Designing an antibody Fv against a YwqK family antitoxin

The target is the toxin-antitoxin system YwqK family antitoxin from Helicobacter bilis.

Target sequence: MLLKSVLMGFLSFSILHADTLKECKTEADKISGCVVKEYDENGKLMAEIPYLNDLFHGDMKYYTEDKKLLALVKAENGKIISSKCFDDKVLTDKDLTEIRREDINIEQEINYLKEICLSNDSK

Starting Fv, numbered sequentially along each chain: VH: EVQLVESGGGLVQPGGSLRLSCAASGFSISNYSIHWVRQAPGKGLEWVAVVSGYDGSTNYADSVKGRFTISADTSKNTAYLQMNSLRAEDTAVYYCSRLTQKHNENRNYWGQGTLVTVSS VL: DIQMTQSPSSLSASVGDRVTITCRASQDIRKYLAWYQQKPGKAPKLLIYSASFLQSGVPSRFSGSRSGTDFTLTISSLQPEDFATYYCQQLYTGLKPLTFGQGTKVEIK

Computed backbone of the complex, before any changes:
Amino acid sequence: MLLKSVLMGFLSFSILHADTLKECKTEADKISGCVVKEYDENGKLMAEIPYLNDLFHGDMKYYTEDKKLLALVKAENGKIISSKCFDDKVLTDKDLTEIRREDINIEQEINYLKEICLSNDSK
Amino acid sequence: EVQLVESGGGLVQPGGSLRLSCAASGFSISNYSIHWVRQAPGKGLEWVAVVSGYDGSTNYADSVKGRFTISADTSKNTAYLQMNSLRAEDTAVYYCSRLTQKHNENRNYWGQGTLVTVSS
Amino acid sequence: DIQMTQSPSSLSASVGDRVTITCRASQDIRKYLAWYQQKPGKAPKLLIYSASFLQSGVPSRFSGSRSGTDFTLTISSLQPEDFATYYCQQLYTGLKPLTFGQGTKVEIK
Repeated sequence: MLLKSVLMGFLSFSILHADTLKECKTEADKISGCVVKEYDENGKLMAEIPYLNDLFHGDMKYYTEDKKLLALVKAENGKIISSKCFDDKVLTDKDLTEIRREDINIEQEINYLKEICLSNDSK
Repeated sequence: EVQLVESGGGLVQPGGSLRLSCAASGFSISNYSIHWVRQAPGKGLEWVAVVSGYDGSTNYADSVKGRFTISADTSKNTAYLQMNSLRAEDTAVYYCSRLTQKHNENRNYWGQGTLVTVSS
Repeated sequence: DIQMTQSPSSLSASVGDRVTITCRASQDIRKYLAWYQQKPGKAPKLLIYSASFLQSGVPSRFSGSRSGTDFTLTISSLQPEDFATYYCQQLYTGLKPLTFGQGTKVEIK
């Protein structure tokens, strides 16, 4: 067996395509797979939010003003399944509840993550 | 399917009170904010109030502060607008809506509206 | 509070015309601006969200753009069903007033 000889180029392309999502420009992109990029007032990247099937899906990445990874939030089919700070500090259930809020904007969410992930102690 | 249904509109005298309801279905209001937006006859859209379904936090337009109270009952998946000391200028169609921007979403939903008429 | 200054207040146009409507925010709202179409007796219909994202089911002749605090809705070739009133709304601060522009009535010439 294998699909290896026939699909080797396609498999490599599929893996590469899945790993390098294009930036979202349309609703159709959110169905087929894309990343929404959020920028601060100075044009610096704050967050990358991956979509598939019009739902959050994959690694949501949040950045400090210095472009360093602040936090990683894993989502599947629109649901947040785990979250941690860059230094591997695992977020509490209360913190995950705060991240799941839809009544705040992305800047408020990032400020919350900064408070948790840049503190000296986990609370 | 996401739906918002307003109810409780009607005719009321100046100085009177009225309570509007916004029943949500297809989503839980516990993670969202619910807004009231009104439109007086022949006029533009005016934002009125917001309640967080998450923690009950509220905010109001200056034109209604002290007279209107917004609330959420997450167990009934419903938001309310208590309107007191009503004035003629409060006459409008009142819409409830789920308005969000957090995830760059096309998830803004509006109800059909309920008419409030304040006149003698 | 963030004020939205929408212009023009009304315009007359013919089918096939290019129509441009603008909103200016009184302070930086990033990309958090929506455009709505409203016809008499109906609730507002979302056309554009996040300044430039076209809502599902909205014709591609509608587009939105941003330059700083200036936002533009463009209809590339006006159709008979596009005669309506258009509103912008800022959605920058979730639990603070989410203010609207004054509206632009697009009328048949």

Every structure and binding outcome here comes from computational prediction rather than measurement.

Candidate 1. What does isoleucine in place of VH Tyr54 do? This CDR-H2 tyrosine lies against target Thr97, Glu98 and Arg101 and hydrogen-bonds to Glu98.

Result: Computed binding goes down, and the starting design remains the running best. Isoleucine keeps only the Arg101 contact, probably because it lacks the broad ring and hydroxyl.

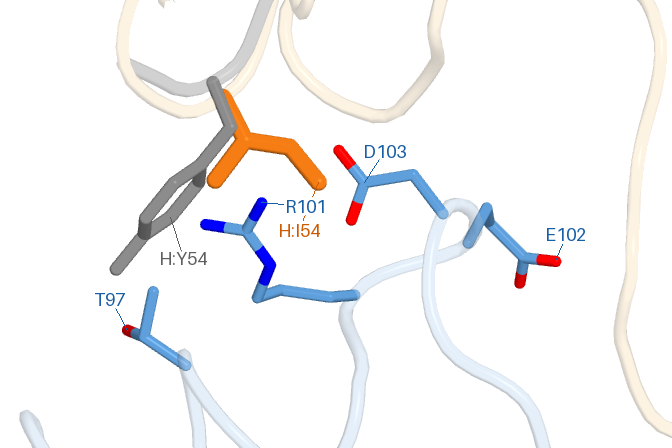
Isoleucine (orange) in place of VH Tyr54 (gray, overlaid on the new pose), with target Thr97, Arg101, Glu102 and Asp103 (blue). Throughout, dashed lines are the polar contacts of just the one model drawn; the text counts only contacts that most of the models share.

Candidate 2. VL Gly94 in CDR-L3 only grazes target Asp103 and Gln108. How does leucine fare in its place?

Result: Computed binding goes up, making this the running best. Leucine rests against Asp103, plausibly filling empty space, although VL Tyr92 loses its contacts with target Glu107.

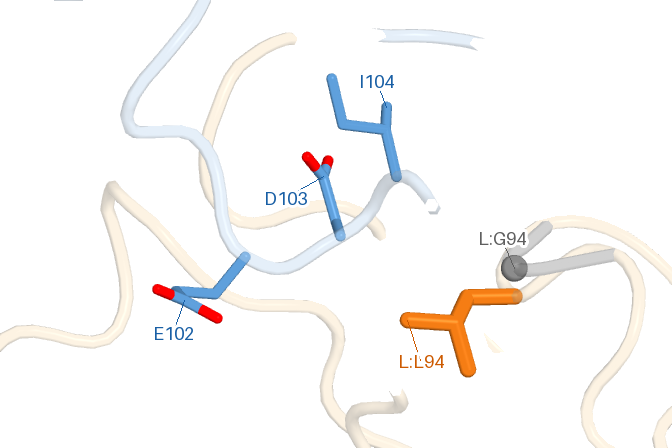
Leucine in place of VL Gly94, with target Glu102, Asp103 and Ile104.

Candidate 3. What about glycine in place of VL Arg30, a CDR-L1 residue forming salt bridges with target Glu41 and Glu107?

Result: The mutation is computed to be strongly unfavorable and is dropped. Glycine makes no lasting contact, suggesting that this acidic patch needs a long, positive side chain.

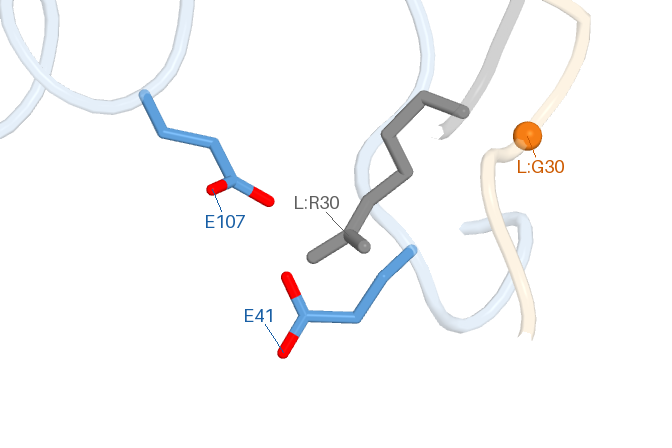
Glycine in place of VL Arg30, with target Glu41 and Glu107.

Candidate 4. In CDR-H3, what follows from alanine in place of VH Leu99 and leucine in place of VH Asn106? The originals merely brush target Glu102 and Glu27, respectively.

Result: Computed binding falls sharply, and neither is kept. The Fv cannot be placed reliably. Such faint contacts do not explain this; either residue might support the loop's shape.

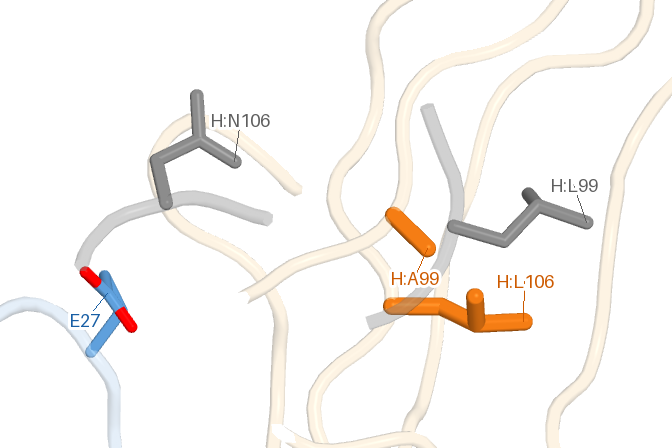
Alanine in place of VH Leu99 and leucine in place of VH Asn106, overlaid on the earlier pose, with target Glu27.

Candidate 5. VH Ser52 in CDR-H2 hydrogen-bonds to target Asp103. What happens with arginine in its place?

Result: Computed binding goes far down, so serine stays. No dependable binding orientation emerges. Despite its complementary charge, arginine may be too bulky here.

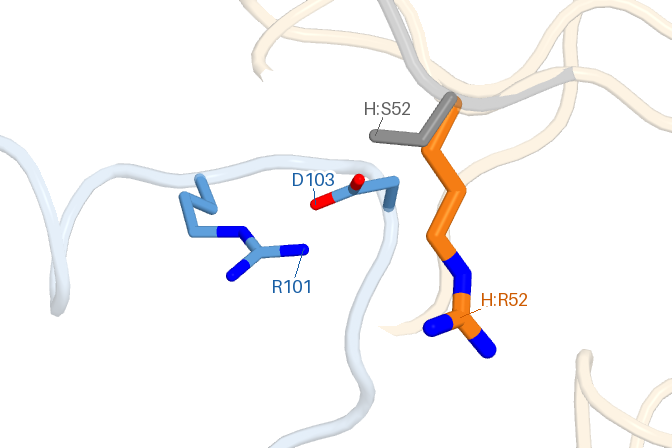
Arginine in place of VH Ser52, overlaid on the earlier pose, with target Arg101 and Asp103.

Candidate 6. How about glutamate in place of VH Ser52, with asparagine in place of VL Lys31? The serine bonds to target Asp103, and the CDR-L1 lysine pairs with target Glu38.

Result: The pair is computed to be very unfavorable and is discarded. The modelled complex is uncertain. Crowding, repulsion from Asp103 or losing the lysine's salt bridge could each contribute.

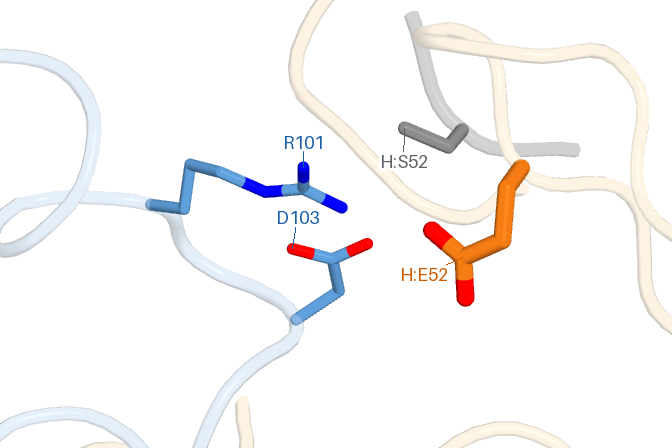
Glutamate in place of VH Ser52, with target Arg101 and Asp103.

Candidate 7. What does phenylalanine do in place of both VH Thr100 and VL Tyr92? The CDR-H3 threonine now skims target Glu102, while the CDR-L3 tyrosine's backbone bonds to target Asn105.

Result: Computed binding drops steeply, and the running best stands. VL Phe92 keeps the backbone bond, but VH Phe100 finds no stable partner. Hydrogen bonds to target Glu27, Lys30 and Asp103 disappear elsewhere, suggesting that the pair shifts the fit.

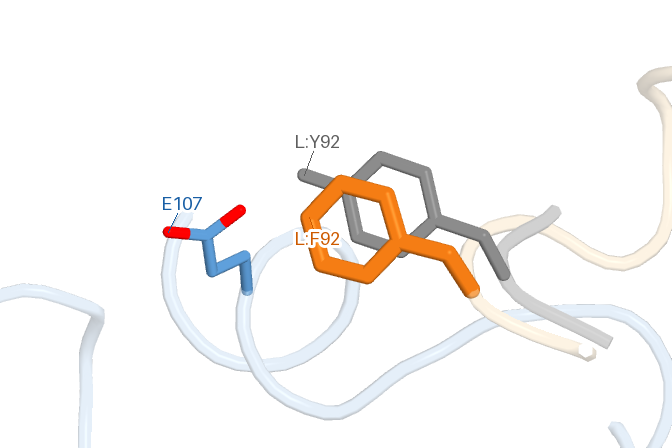
Phenylalanine in place of VL Tyr92, with target Glu107.

Candidate 8. What comes of tyrosine in place of both VH His103 and VL Ser56? The CDR-H3 histidine touches target Val36 and bonds through its backbone to target Lys30 and Tyr51. The CDR-L2 serine hardly reaches target Glu27.

Result: The pair is computed to be favorable and joins the running best. VH Tyr103 nestles against target Ile49, Phe56, Ile106 and Glu109, hydrogen-bonding to Glu109 and, through its backbone, to Lys30 and Glu38. VL Tyr56 lies against target Glu27. Added ring packing probably helps, though neither mutation is tested alone.

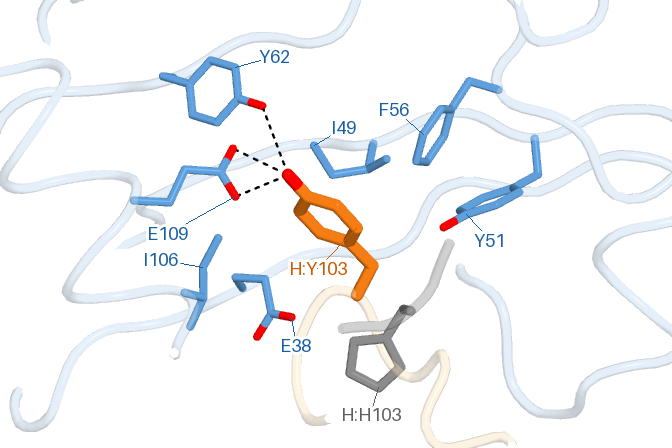
Tyrosine in place of VH His103, with target Glu38, Ile49, Phe56, Ile106 and Glu109.

Candidate 9. What about arginine in place of VH Asn31 and asparagine in place of VL Tyr49? Asn31, in CDR-H1, pairs backbone to backbone with target Glu102 and Asp103. The framework tyrosine hydrogen-bonds to target Glu27.

Result: Computed binding rises, and both are carried forward. VH Arg31 keeps the backbone pairing and bonds to the backbone of target Arg100, despite their like charges. VL Asn49 has no persistent contact. The new bond may help, but the two effects cannot be separated.

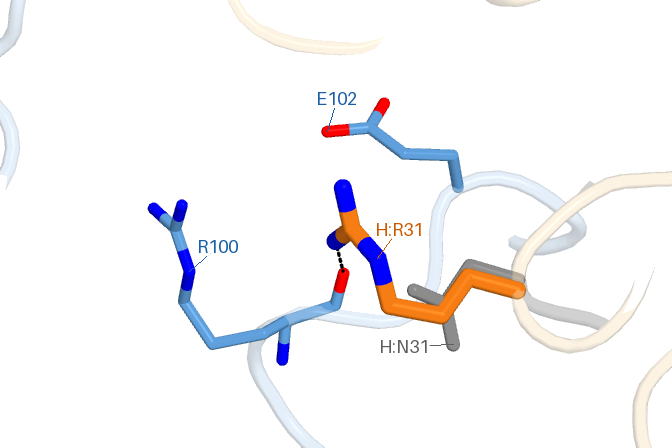
Arginine in place of VH Asn31, with target Arg100 and Glu102.

Candidate 10. VH Gln101 in CDR-H3 touches and hydrogen-bonds to target Asn105. How does tyrosine do in its place?

Result: Computed binding goes down, so glutamine stays. Tyrosine still touches Asn105 but loses the hydrogen bond, suggesting that an amide is the better partner.

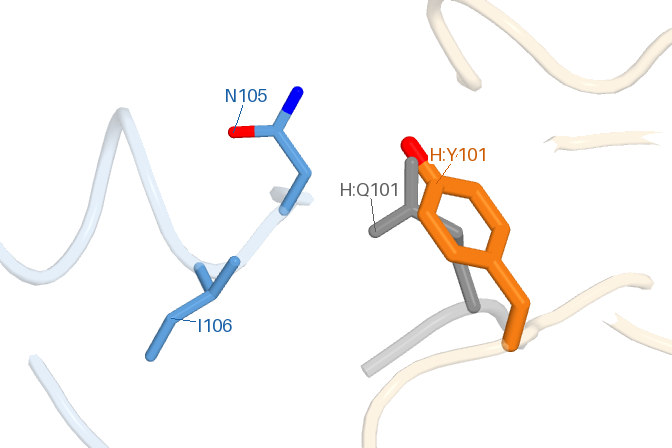
Tyrosine in place of VH Gln101, with target Asn105 and Ile106.

Candidate 11. What if tyrosine in place of VH Gln101, the partner of target Asn105, comes with tryptophan in place of VL Phe53? This CDR-L2 phenylalanine covers target Cys24 through Glu27, and Lys30.

Result: The combination is computed to be unfavorable and is set aside. Tryptophan gains a hydrogen bond to Glu27 but leaves Lys30. Tyrosine again lacks the Asn105 bond, a possible shared cause.

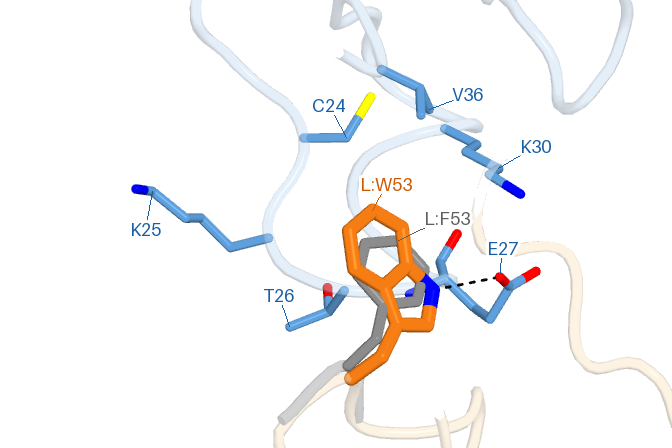
Tryptophan in place of VL Phe53, with target Cys24 through Glu27, Lys30 and Val36.

Candidate 12. What is the effect of arginine in place of VH Thr100, which scarcely meets target Glu102?

Result: Computed binding declines, and threonine is retained. Arginine forms a salt bridge with Glu102, but neighboring VH Gln101 loses its packing against target Asn105. Bulk here may disturb the loop, which would also fit candidate 7.

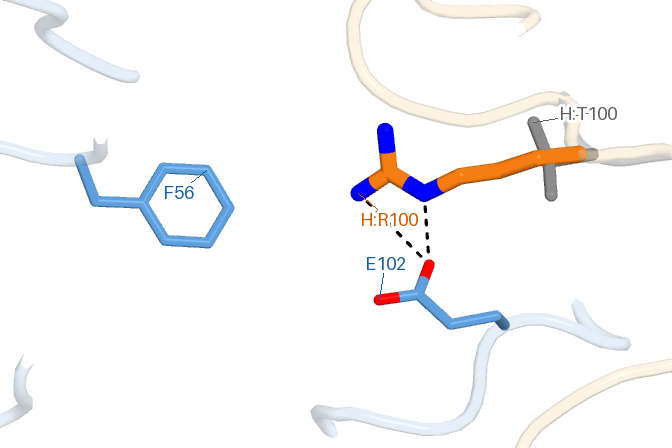
Arginine in place of VH Thr100, with target Phe56 and Glu102.

Candidate 13. What happens with tyrosine in place of VL Phe53 and phenylalanine in place of VL Tyr56? Phe53 covers target Cys24 through Glu27 and Lys30; Tyr56 now rests on target Ala28 and Ile31.

Result: Computed binding is about level, leaving the running best unchanged. VL Tyr53 bonds to the Cys24 backbone but stops packing against Glu27 and Lys30, perhaps an even trade. VL Phe56 keeps its neighbors, so the hydroxyl there seems dispensable.

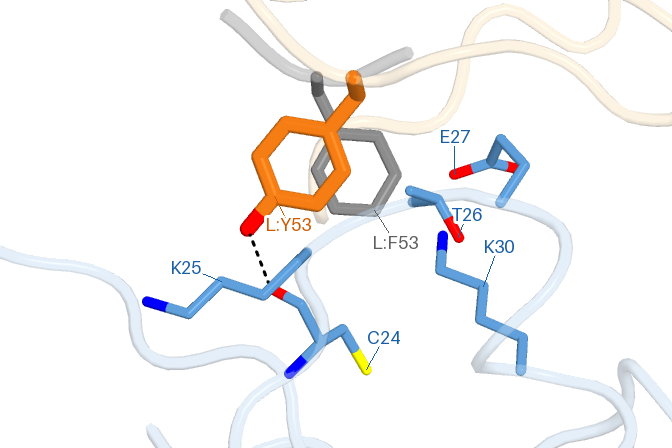
Tyrosine in place of VL Phe53, with target Cys24 through Glu27 and Lys30.

Candidate 14. How about arginine in place of VH Ser33 and threonine in place of VH Tyr54? The CDR-H1 serine touches target Asp103, and the tyrosine covers target Thr97, Glu98 and Arg101.

Result: Computed binding goes down by a wide margin, and both are dropped. Each new residue hydrogen-bonds to Asp103, but the Thr97 and Glu98 contacts vanish and VL Leu94 leaves Asp103. Losing the ring probably contributes, as in candidate 1.

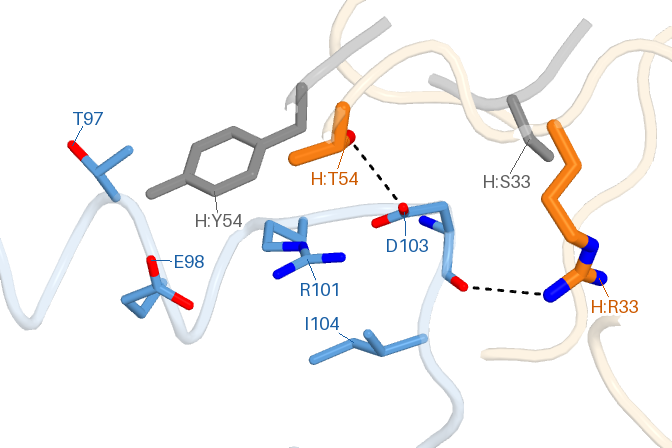
Arginine in place of VH Ser33 and threonine in place of VH Tyr54, with target Thr97, Glu98, Arg101 and Asp103.

Candidate 15. In CDR-H3, what do glutamine in place of VH Glu105 and histidine in place of VH Arg107 bring? The glutamate pairs with target Lys30 and bonds to Tyr51, near like-charged Glu102. The arginine pairs with target Glu27 and Asp54, near like-charged Lys30.

Result: Computed binding hardly moves, and neither is adopted. Glutamine hydrogen-bonds to Tyr51 and Glu102, and histidine to Glu27. Relieved repulsion may offset the lost salt bridges.

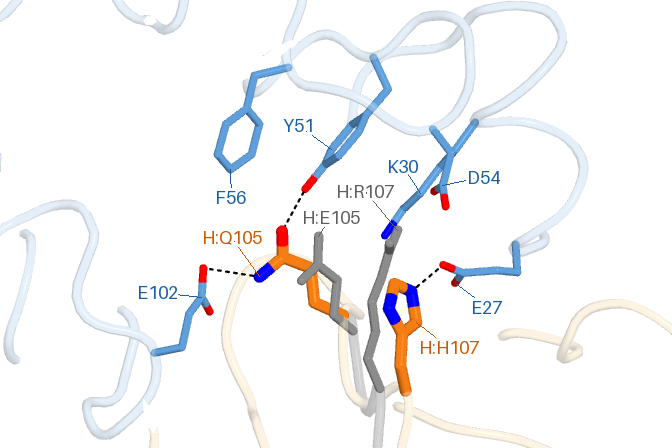
Glutamine in place of VH Glu105 and histidine in place of VH Arg107, with target Glu27, Lys30, Tyr51, Asp54 and Glu102.

The overall best is candidate 9, with a confidently modelled interface and computed binding far above the start. Its new residues are VH Arg31 and Tyr103, and VL Asn49, Tyr56 and Leu94.

Final sequence: VH: EVQLVESGGGLVQPGGSLRLSCAASGFSISRYSIHWVRQAPGKGLEWVAVVSGYDGSTNYADSVKGRFTISADTSKNTAYLQMNSLRAEDTAVYYCSRLTQKYNENRNYWGQGTLVTVSS VL: DIQMTQSPSSLSASVGDRVTITCRASQDIRKYLAWYQQKPGKAPKLLINSASFLQYGVPSRFSGSRSGTDFTLTISSLQPEDFATYYCQQLYTLLKPLTFGQGTKVEIK

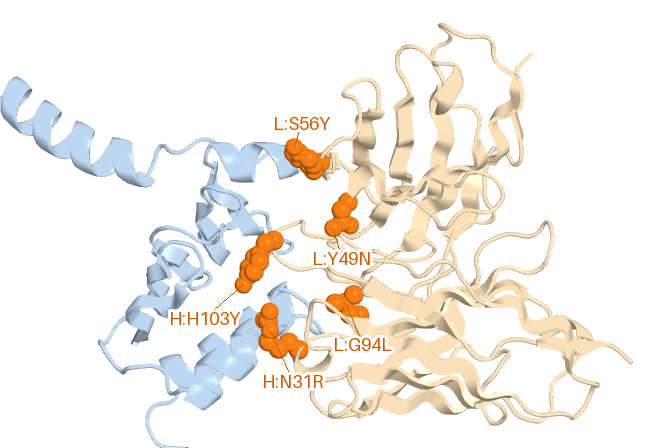
The final complex, with the target pale blue, the Fv pale orange and mutated side chains as orange spheres.

Against this target, the predictions favor positive side chains that reach its glutamates. VL Arg30 has the clearest support; VL Lys31 and VH Lys102 also form salt bridges but are not tested individually. They favor aromatic rings at VH 54, against the helix bearing target Glu98, and jointly at VH 103 and VL 56, over hydrophobic patches. VL 53 contributes another ring. Around target Asp103 and Asn105, they prefer leucine at VL 94, a small hydroxyl at VH 52 and an amide at VH 101. Arginine at VH 31 is supported together with asparagine at VL 49.

The predictions argue against bulk at VH 52 or 100, removing the VH Tyr54 ring or the VL Arg30 side chain, and changing VH Leu99 and Asn106 together. A new salt bridge or hydrogen bond need not raise computed binding when existing contacts are lost along the way.